Substitutions in a minibinder against fluoroacetyl-CoA thioesterase

The target was fluoroacetyl-CoA thioesterase: MDFHLKVGMKAVVEHVVGEKDTAASFGSGGVLVYATPMMIGLMENASLKAVDPHLPEGYATVGIHLDVKHMAATPVGMKVRAEAELIEMEGKKLKFKIEAYDEKDKIGEGFHSRYIINKEKFIRATEEKANQS

The starting minibinder was: GKEVFTFKNISLEEFVKILLEFLAKEAEAALNGYVVSIKIVRKEGSKGGYSEPSKDDSPAARLAEYWPKNATFEEFRITIEKQ

Here is the predicted structure of the unmutated complex.
Amino acid sequence: MDFHLKVGMKAVVEHVVGEKDTAASFGSGGVLVYATPMMIGLMENASLKAVDPHLPEGYATVGIHLDVKHMAATPVGMKVRAEAELIEMEGKKLKFKIEAYDEKDKIGEGFHSRYIINKEKFIRATEEKANQS
Amino acid sequence: GKEVFTFKNISLEEFVKILLEFLAKEAEAALNGYVVSIKIVRKEGSKGGYSEPSKDDSPAARLAEYWPKNATFEEFRITIEKQ
């Protein structure tokens, strides 16, 4: 099946860091800086937005691999952005180069892989597994 | 130094709990010039169900939206090290 994807497809997503995006907001204590899981979520969102809108109706991607570094702290109120680029395709497997930035620095970088799925088949398989337990 | 935490063959629910536990360590590491490295490998063949995005806006819930439900993670690794 042709999934209408090409190496080089990109997306950028932006977000202003709020208090909800910090370690302190989750009862962990600590400082009001952008939490690593939130940066990862933004980078995954960029990856999804680079490819999912191009897929045939009824298809989406799910994550299968992530390898990133978070290298700098970002305070509440500062804008962050994530950039994702499709760099490799192998069947239904997609590999992305991902980067994140705040207003002053590169704050994260790495790689992410996603897998193309048929949403209806995927949901049905999960429901069948749940009913067997 | 360098701290490495590795968890193998965990569920999505376990992955989420571990991430929440490490939030405070992440904040301290960032302030002290450490780099936090995260590696996540989903178990081969565990394609799990797709689910619609949650309205819960916690970091854990946002991260979980992009991973298939009922997935088993072959490896989850957190490395905290000074560059």
């Amino acid at each position: 099946m042709d999934f209408h994807l090409k190496v080089g497809m990109k997306a950028v997503v932006e977000h202003v860091v709020g208090e909800k995006d910090t370690a302190a907001s989750f009862g962990s204590g600590g400082v009001l800086v952008y939490a690593t899981p939130m940066m990862i979520g933004l980078m995954e969102n960029a990856s999804l937005k680079a490819v999912d809108p191009h897929l045939p109706e009824g298809y989406a991607t799910v994550g299968i691999h992530l390898d990133v570094k978070h290298m700098a702290a970002t305070p509440v109120g500062m804008k962050v952005r994530a950039e994702a680029e499709l760099i490799e395709m192998e069947g239904k497997k997609l590999k992305f180069k991902i980067e994140a930035y705040d207003e002053k620095d590169k704050i994260g970088e790495g790689f992410h892989s996603r897998y193309i799925i048929n949403k209806e088949k995927f949901i049905r398989a999960t429901e069948e597994k749940a009913n067997q337990s | 130094g360098k701290e490495v935490f590795t968890f193998k063959n965990i569920s999505l629910e376990e992955f989420v709990k571990i991430l929440l536990e490490f939030l405070a360590k992440e904040a301290e590491a960032a302030l002290n010039g450490y780099v936090v490295s995260i590696k996540i490998v989903r178990k081969e063949g565990s394609k799990g169900g797709y689910s619609e995005p949650s309205k819960d806006d916690s970091p854990a819930a946002r991260l979980a939206e992009y991973w298939p439900k009922n997935a088993t993670f072959e490896e989850f690794r957190i490395t905290i090290e000074k560059q």

All structures and rankings here came from computed predictions, not from measurements of binding.

The first mutant carried A30L in the binder's first helix, where alanine touched target A73. It ranked far higher than the start and became the parent, the design on which further mutants were built and against which they were compared. Leucine reached across target H70, M71, A72 and A73, probably filling space that a methyl group had left open.

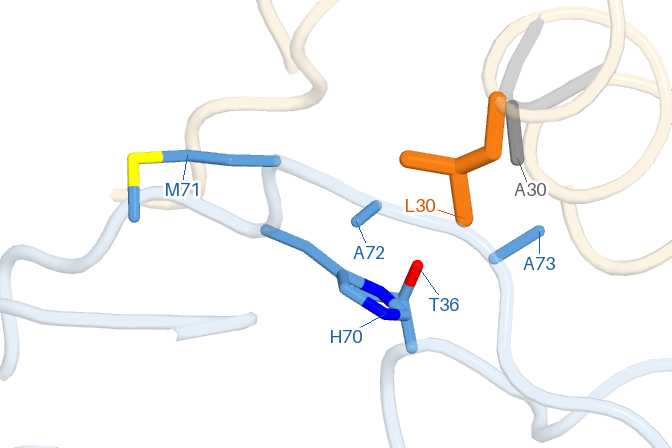
A30L, with the old side chain in gray, the new one in orange and target T36, H70, M71, A72 and A73 in blue. These views use one predicted model apiece and draw its polar contacts as dashes; only those that persist from model to model count as bonds in the text.

V41I and G49S came together. V41, on the binder's second strand, grazed target I64 and H65, while loop residue G49 made a backbone hydrogen bond to target T126. The ranking hardly moved, and the parent stayed. Isoleucine lay against target H65 and serine against T126, but binder W67 lost target H65 and L66, so small gains and losses may have cancelled.

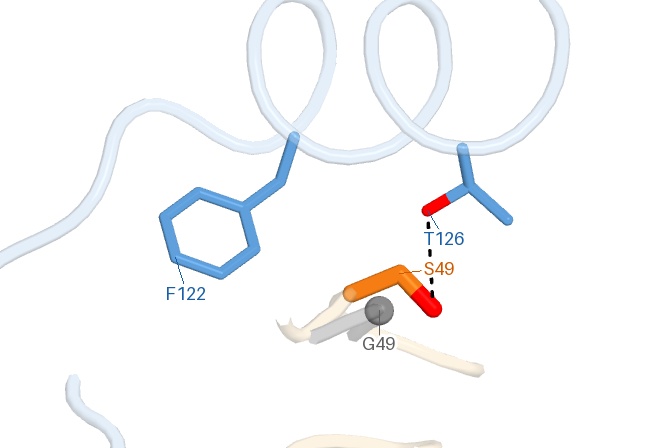
G49S beside target F122 and T126.

L30R put arginine in place of the leucine that spanned target H70 through A73. This mutant ranked lower and was dropped. Arginine hydrogen-bonded to target T36 and H70 and to the backbone of Y34 and A72, but gave up M71 and A73. The new bonds probably did not repay the cost of partly burying a charge where leucine had fitted.

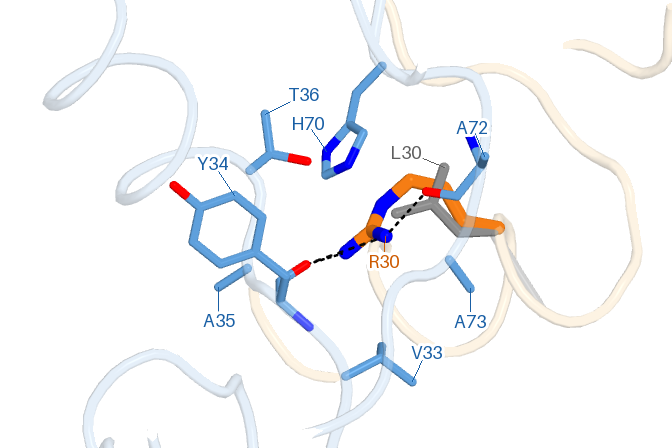
L30R among target Y34, T36, H70, A72 and A73.

L30Y changed the same leucine, together with P59R in the second helix, where proline rested on target F26 and M38. The pair ranked far lower than the parent. The binder shifted on the target, with tyrosine hydrogen-bonding to target T36 and H70 but losing M71 through A73, and arginine keeping only F26. Either larger side chain could have disturbed the fit.

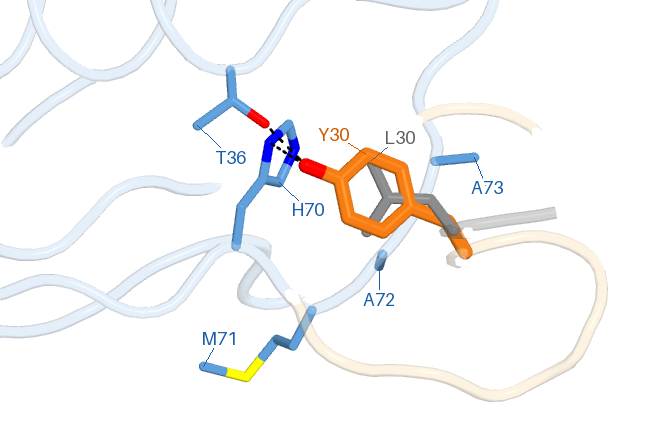
L30Y with target T36 and H70 through A73.

L63K replaced a second-helix leucine that contacted target P37 and I40. It ranked about level with the parent and was not kept. Lysine found no lasting partner, and the salt bridge from binder R62 to target D21 disappeared. Those contacts apparently contributed little in this setting.

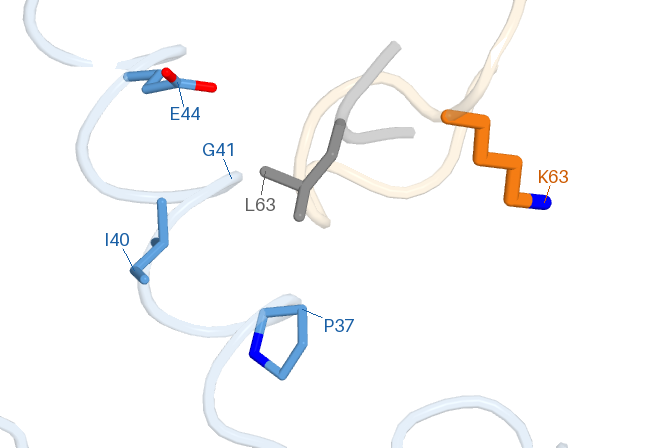
L63K near target P37, I40, G41 and E44.

The next mutant combined R42V and W67F. On the second strand, R42 lay against target I64 and paired with its backbone. Loop residue W67 hydrogen-bonded to target E44 and also covered G63 through L66. The mutant ranked higher and became the parent. Valine preserved both interactions with I64, phenylalanine touched just E44 and G63, and binder K47 and P59 gained contacts. Valine's preference for strands or the smaller ring may have eased the fit, but neither substitution was tested alone.

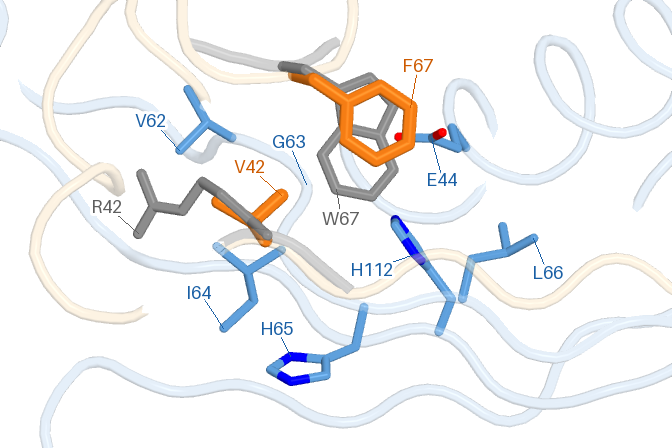
W67F and R42V with target E44 and V62 through L66.

G49V was paired with R62F. The loop glycine only brushed target V62, I117 and F122, whereas R62, in the second helix, formed a salt bridge with target D21, hydrogen-bonded to the K20 backbone and touched M38. The ranking was essentially unchanged, so the parent remained. Valine met target T126 and phenylalanine met M38 and G41, suggesting that nonpolar contact could offset the lost polar bonds.

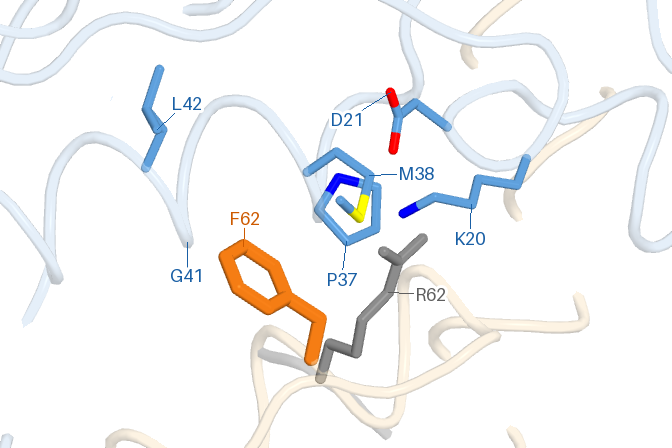
R62F near target K20, D21, M38 and G41.

Y50A and L63G trimmed a loop tyrosine that touched target A60, I117, K119 and F122, and the leucine over target P37 and I40. This mutant ranked about the same and was set aside. Both small residues merely skimmed the target, and binder R62 lost its bonds to target K20 and D21. Neither large side chain seemed essential, despite its contacts.

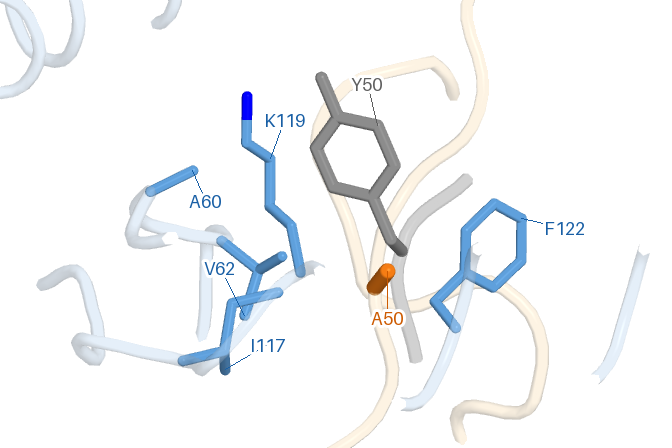
Y50A with target A60, V62, I117, K119 and F122.

L23H and L63I altered a first-helix leucine against target A23 and P37 and the second-helix leucine against P37 and I40. Together they ranked lower. Histidine hydrogen-bonded to the target A23 backbone and touched F26 but lost P37, while isoleucine contacted P37 and M38 instead of I40. A poorly fitting histidine ring or a beta-branched residue within the helix could have been responsible.

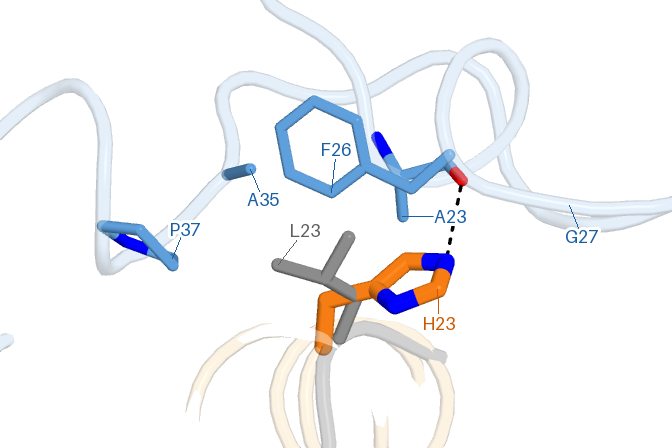
L23H beside target A23, F26 and P37.

V42K and Y50E introduced charges at the strand valine paired with target I64 and at the loop tyrosine lying against A60, I117, K119 and F122. The result ranked lower than the parent. Lysine kept the backbone pairing and added a hydrogen bond to the target G63 backbone, glutamate had no stable contact, and binder D57 lost its salt bridge to target K20. Since removing the tyrosine had been tolerated, suspicion fell on lysine, although a penalty from glutamate's charge remained possible.

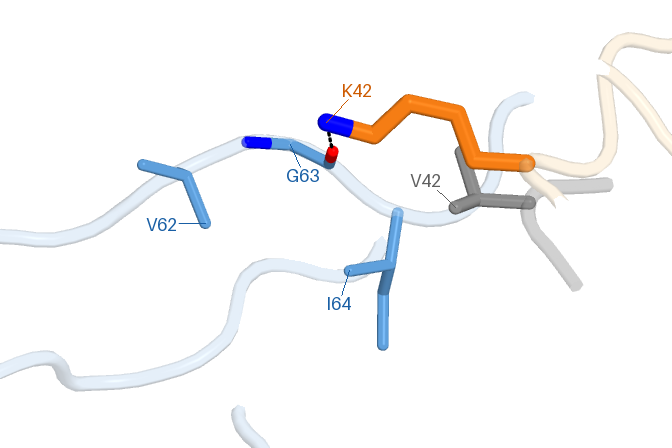
V42K alongside target V62, G63 and I64.

V42H changed only that valine opposite target I64. It ranked lower as well. Histidine retained the backbone bond and the contact with I64, but binder K47 lost I64, and binder D57 and S58 lost target K20 and F26, respectively. The local contacts did not explain the drop; compact valine may simply have supported the strand better.

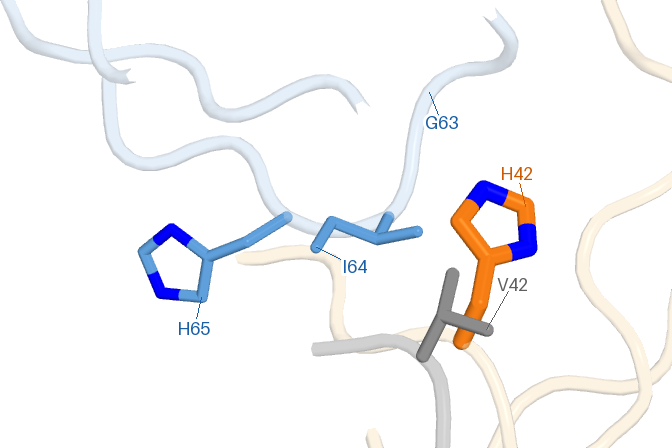
V42H alongside target G63, I64 and H65.

V36W and Y66N followed. V36, on the second strand, paired with the backbone of target H70. Y66, in the second helix, lay across target G41, E44, N45 and L48 and made a backbone bond to G63. This mutant ranked far lower. Both backbone bonds survived, and asparagine hydrogen-bonded to E44, but contact with G41, N45 and L48 was gone. Binder L30, L31 and I38 also lost contacts. Loss of the tyrosine ring, crowding by tryptophan, or both could account for the fall.

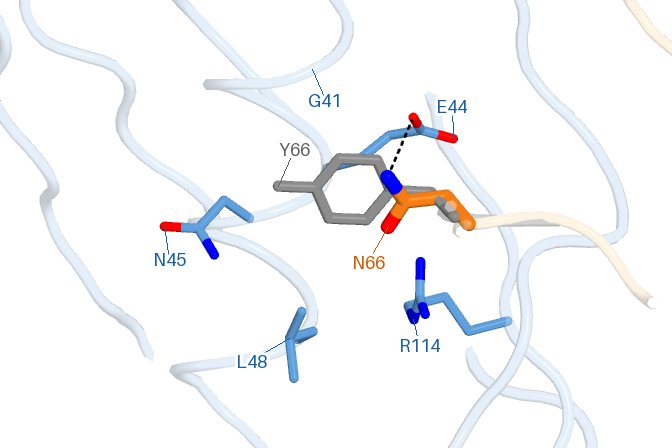
Y66N facing target G41, E44, N45 and L48.

I40L and P68L changed a strand isoleucine that touched and backbone-paired with target L66, and a loop proline against target V62. The combination ranked lower. Binder L40 kept the same interactions and L68 added target F122, while binder I38 lost target T36 and K47 lost I64 and Y115. Giving up beta branching in the strand or proline's rigidity in the loop may have loosened the binder's shape.

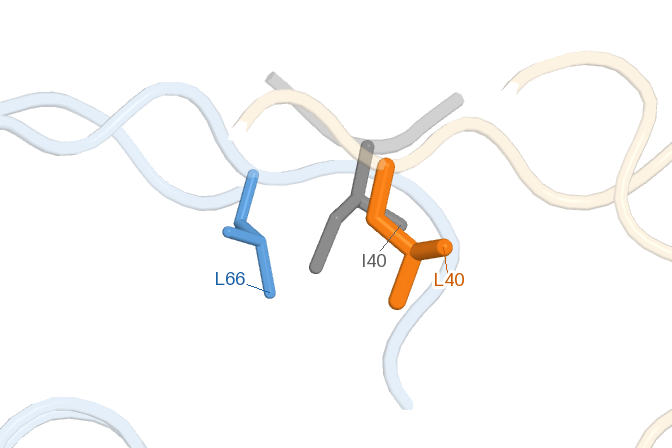
I40L against target L66.

L19F and L20N were neighbors in the first helix, where L19 touched target P37 and L20 had no consistent partner. The mutant ranked higher and took over as parent. Phenylalanine spread over target T36, P37 and I40, and asparagine met F26. Broader coverage of this largely nonpolar patch by the ring was a plausible cause, though the substitutions were not separated.

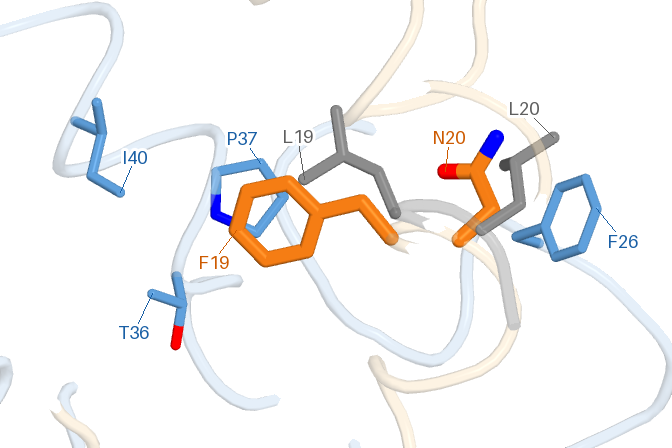
L19F and L20N with target F26, T36, P37 and I40.

Y50Q replaced the loop tyrosine, which in this parent contacted only target F122. There was no real change in rank, and tyrosine stayed. Glutamine settled against target A60 instead, again suggesting that this position did not need an aromatic ring.

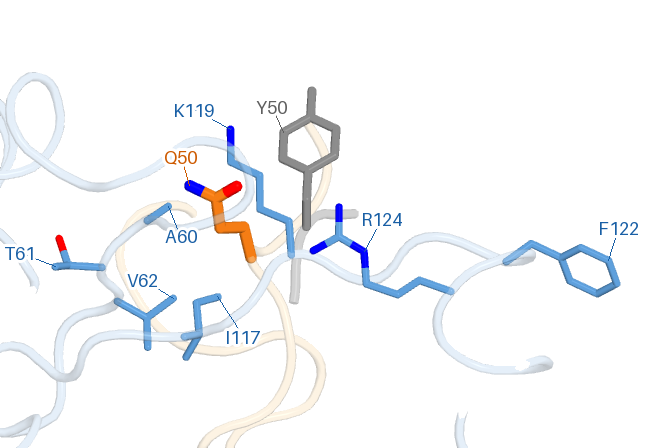
Y50Q near target A60, V62, I117 and F122.

V41T added a hydroxyl at the strand position that lightly touched target I64 and H65. It ranked alongside the parent and was not carried forward. Threonine contacted H65, as isoleucine had earlier. Valine, isoleucine and threonine are all beta-branched, which may be why each suited the strand.

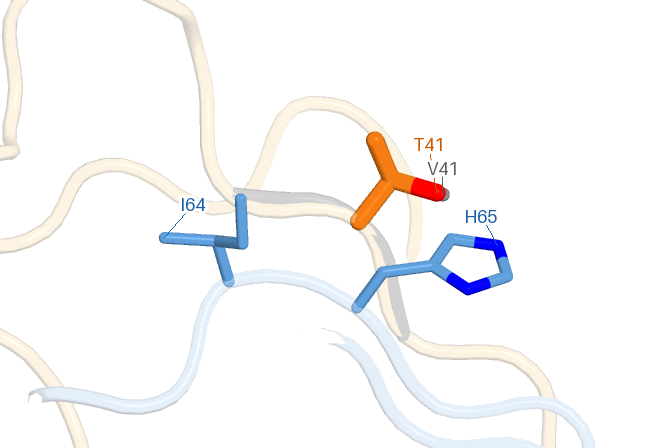
V41T beside target I64 and H65.

N20D and E26L both fell in the first helix, where N20 touched target F26 and E26 only grazed T36 and P37. The ranking held steady, leaving the parent in place. Aspartate lost F26, and leucine made only glancing contact with T36. The asparagine's contact thus looked dispensable, which pointed indirectly to binder F19 as the source of the earlier gain.

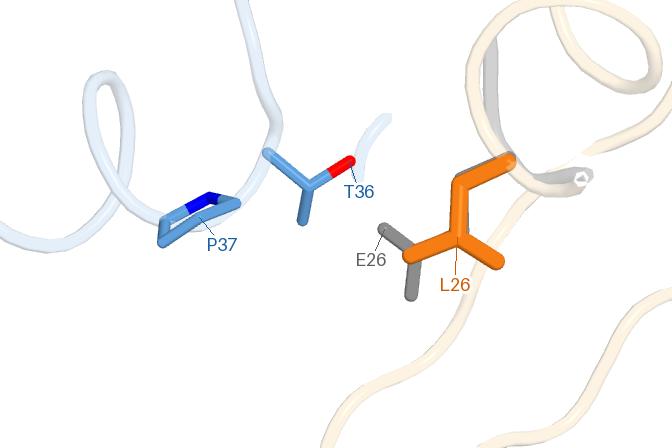
E26L near target T36 and P37.

L23D and Y50A replaced the helix leucine against target A23, F26 and P37 and the loop tyrosine against F122. This mutant ranked about the same and was not adopted. Aspartate retained only A23, and alanine scarcely reached target V62. The contacts did not explain why these losses were tolerated, but the result argued against a strict need for a nonpolar residue at binder position 23.

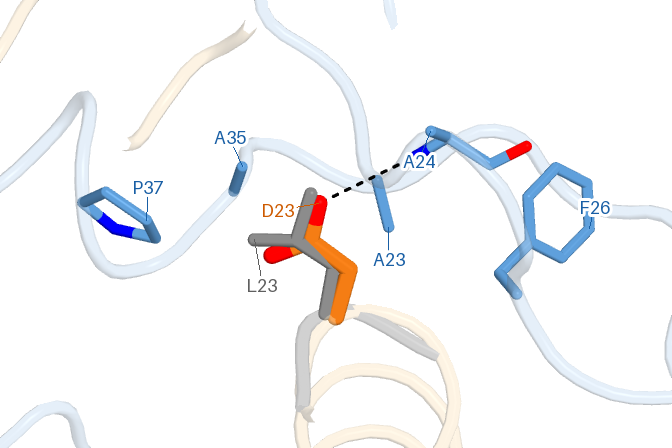
L23D with target A23, F26 and P37.

The best design was the parent carrying L19F, L20N, A30L, R42V and W67F. It ranked far higher than the start, and its interface was predicted with confidence: GKEVFTFKNISLEEFVKIFNEFLAKEAEALLNGYVVSIKIVVKEGSKGGYSEPSKDDSPAARLAEYFPKNATFEEFRITIEKQ

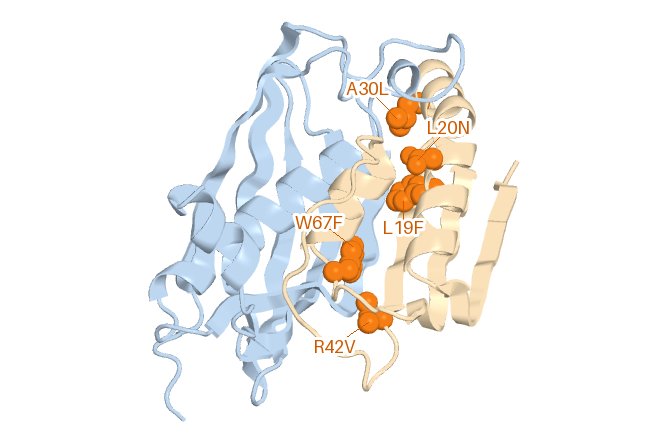
The final complex, with the target in pale blue, the binder in pale orange and side chains that differ from the start as orange spheres.

The predictions favored a binder whose strand residues V36, I38, I40 and V42 paired with the backbone of target H70, V68, L66 and I64, with helices covering the adjoining surface. The clearest side-chain preference was leucine at binder position 30, against target H70 through A73, where it outranked both alanine and arginine. Valine was preferred at binder position 42. On the evidence of paired substitutions, the predictions also favored binder F19 over target T36, P37 and I40, binder Y66 across target G41, E44, N45 and L48, and binder F67 beside target E44 and G63.

The changes to avoid were arginine at binder position 30 and histidine at 42, along with the pairs L30Y with P59R, V36W with Y66N, I40L with P68L, V42K with Y50E, and L23H with L63I. Several of these added hydrogen bonds and still ranked lower, so snug nonpolar contact and a beta-branched strand appeared to matter more for predicted binding. Binder positions 20, 23, 26, 41, 49, 50, 62 and 63 each accepted at least one substitution with little effect on rank.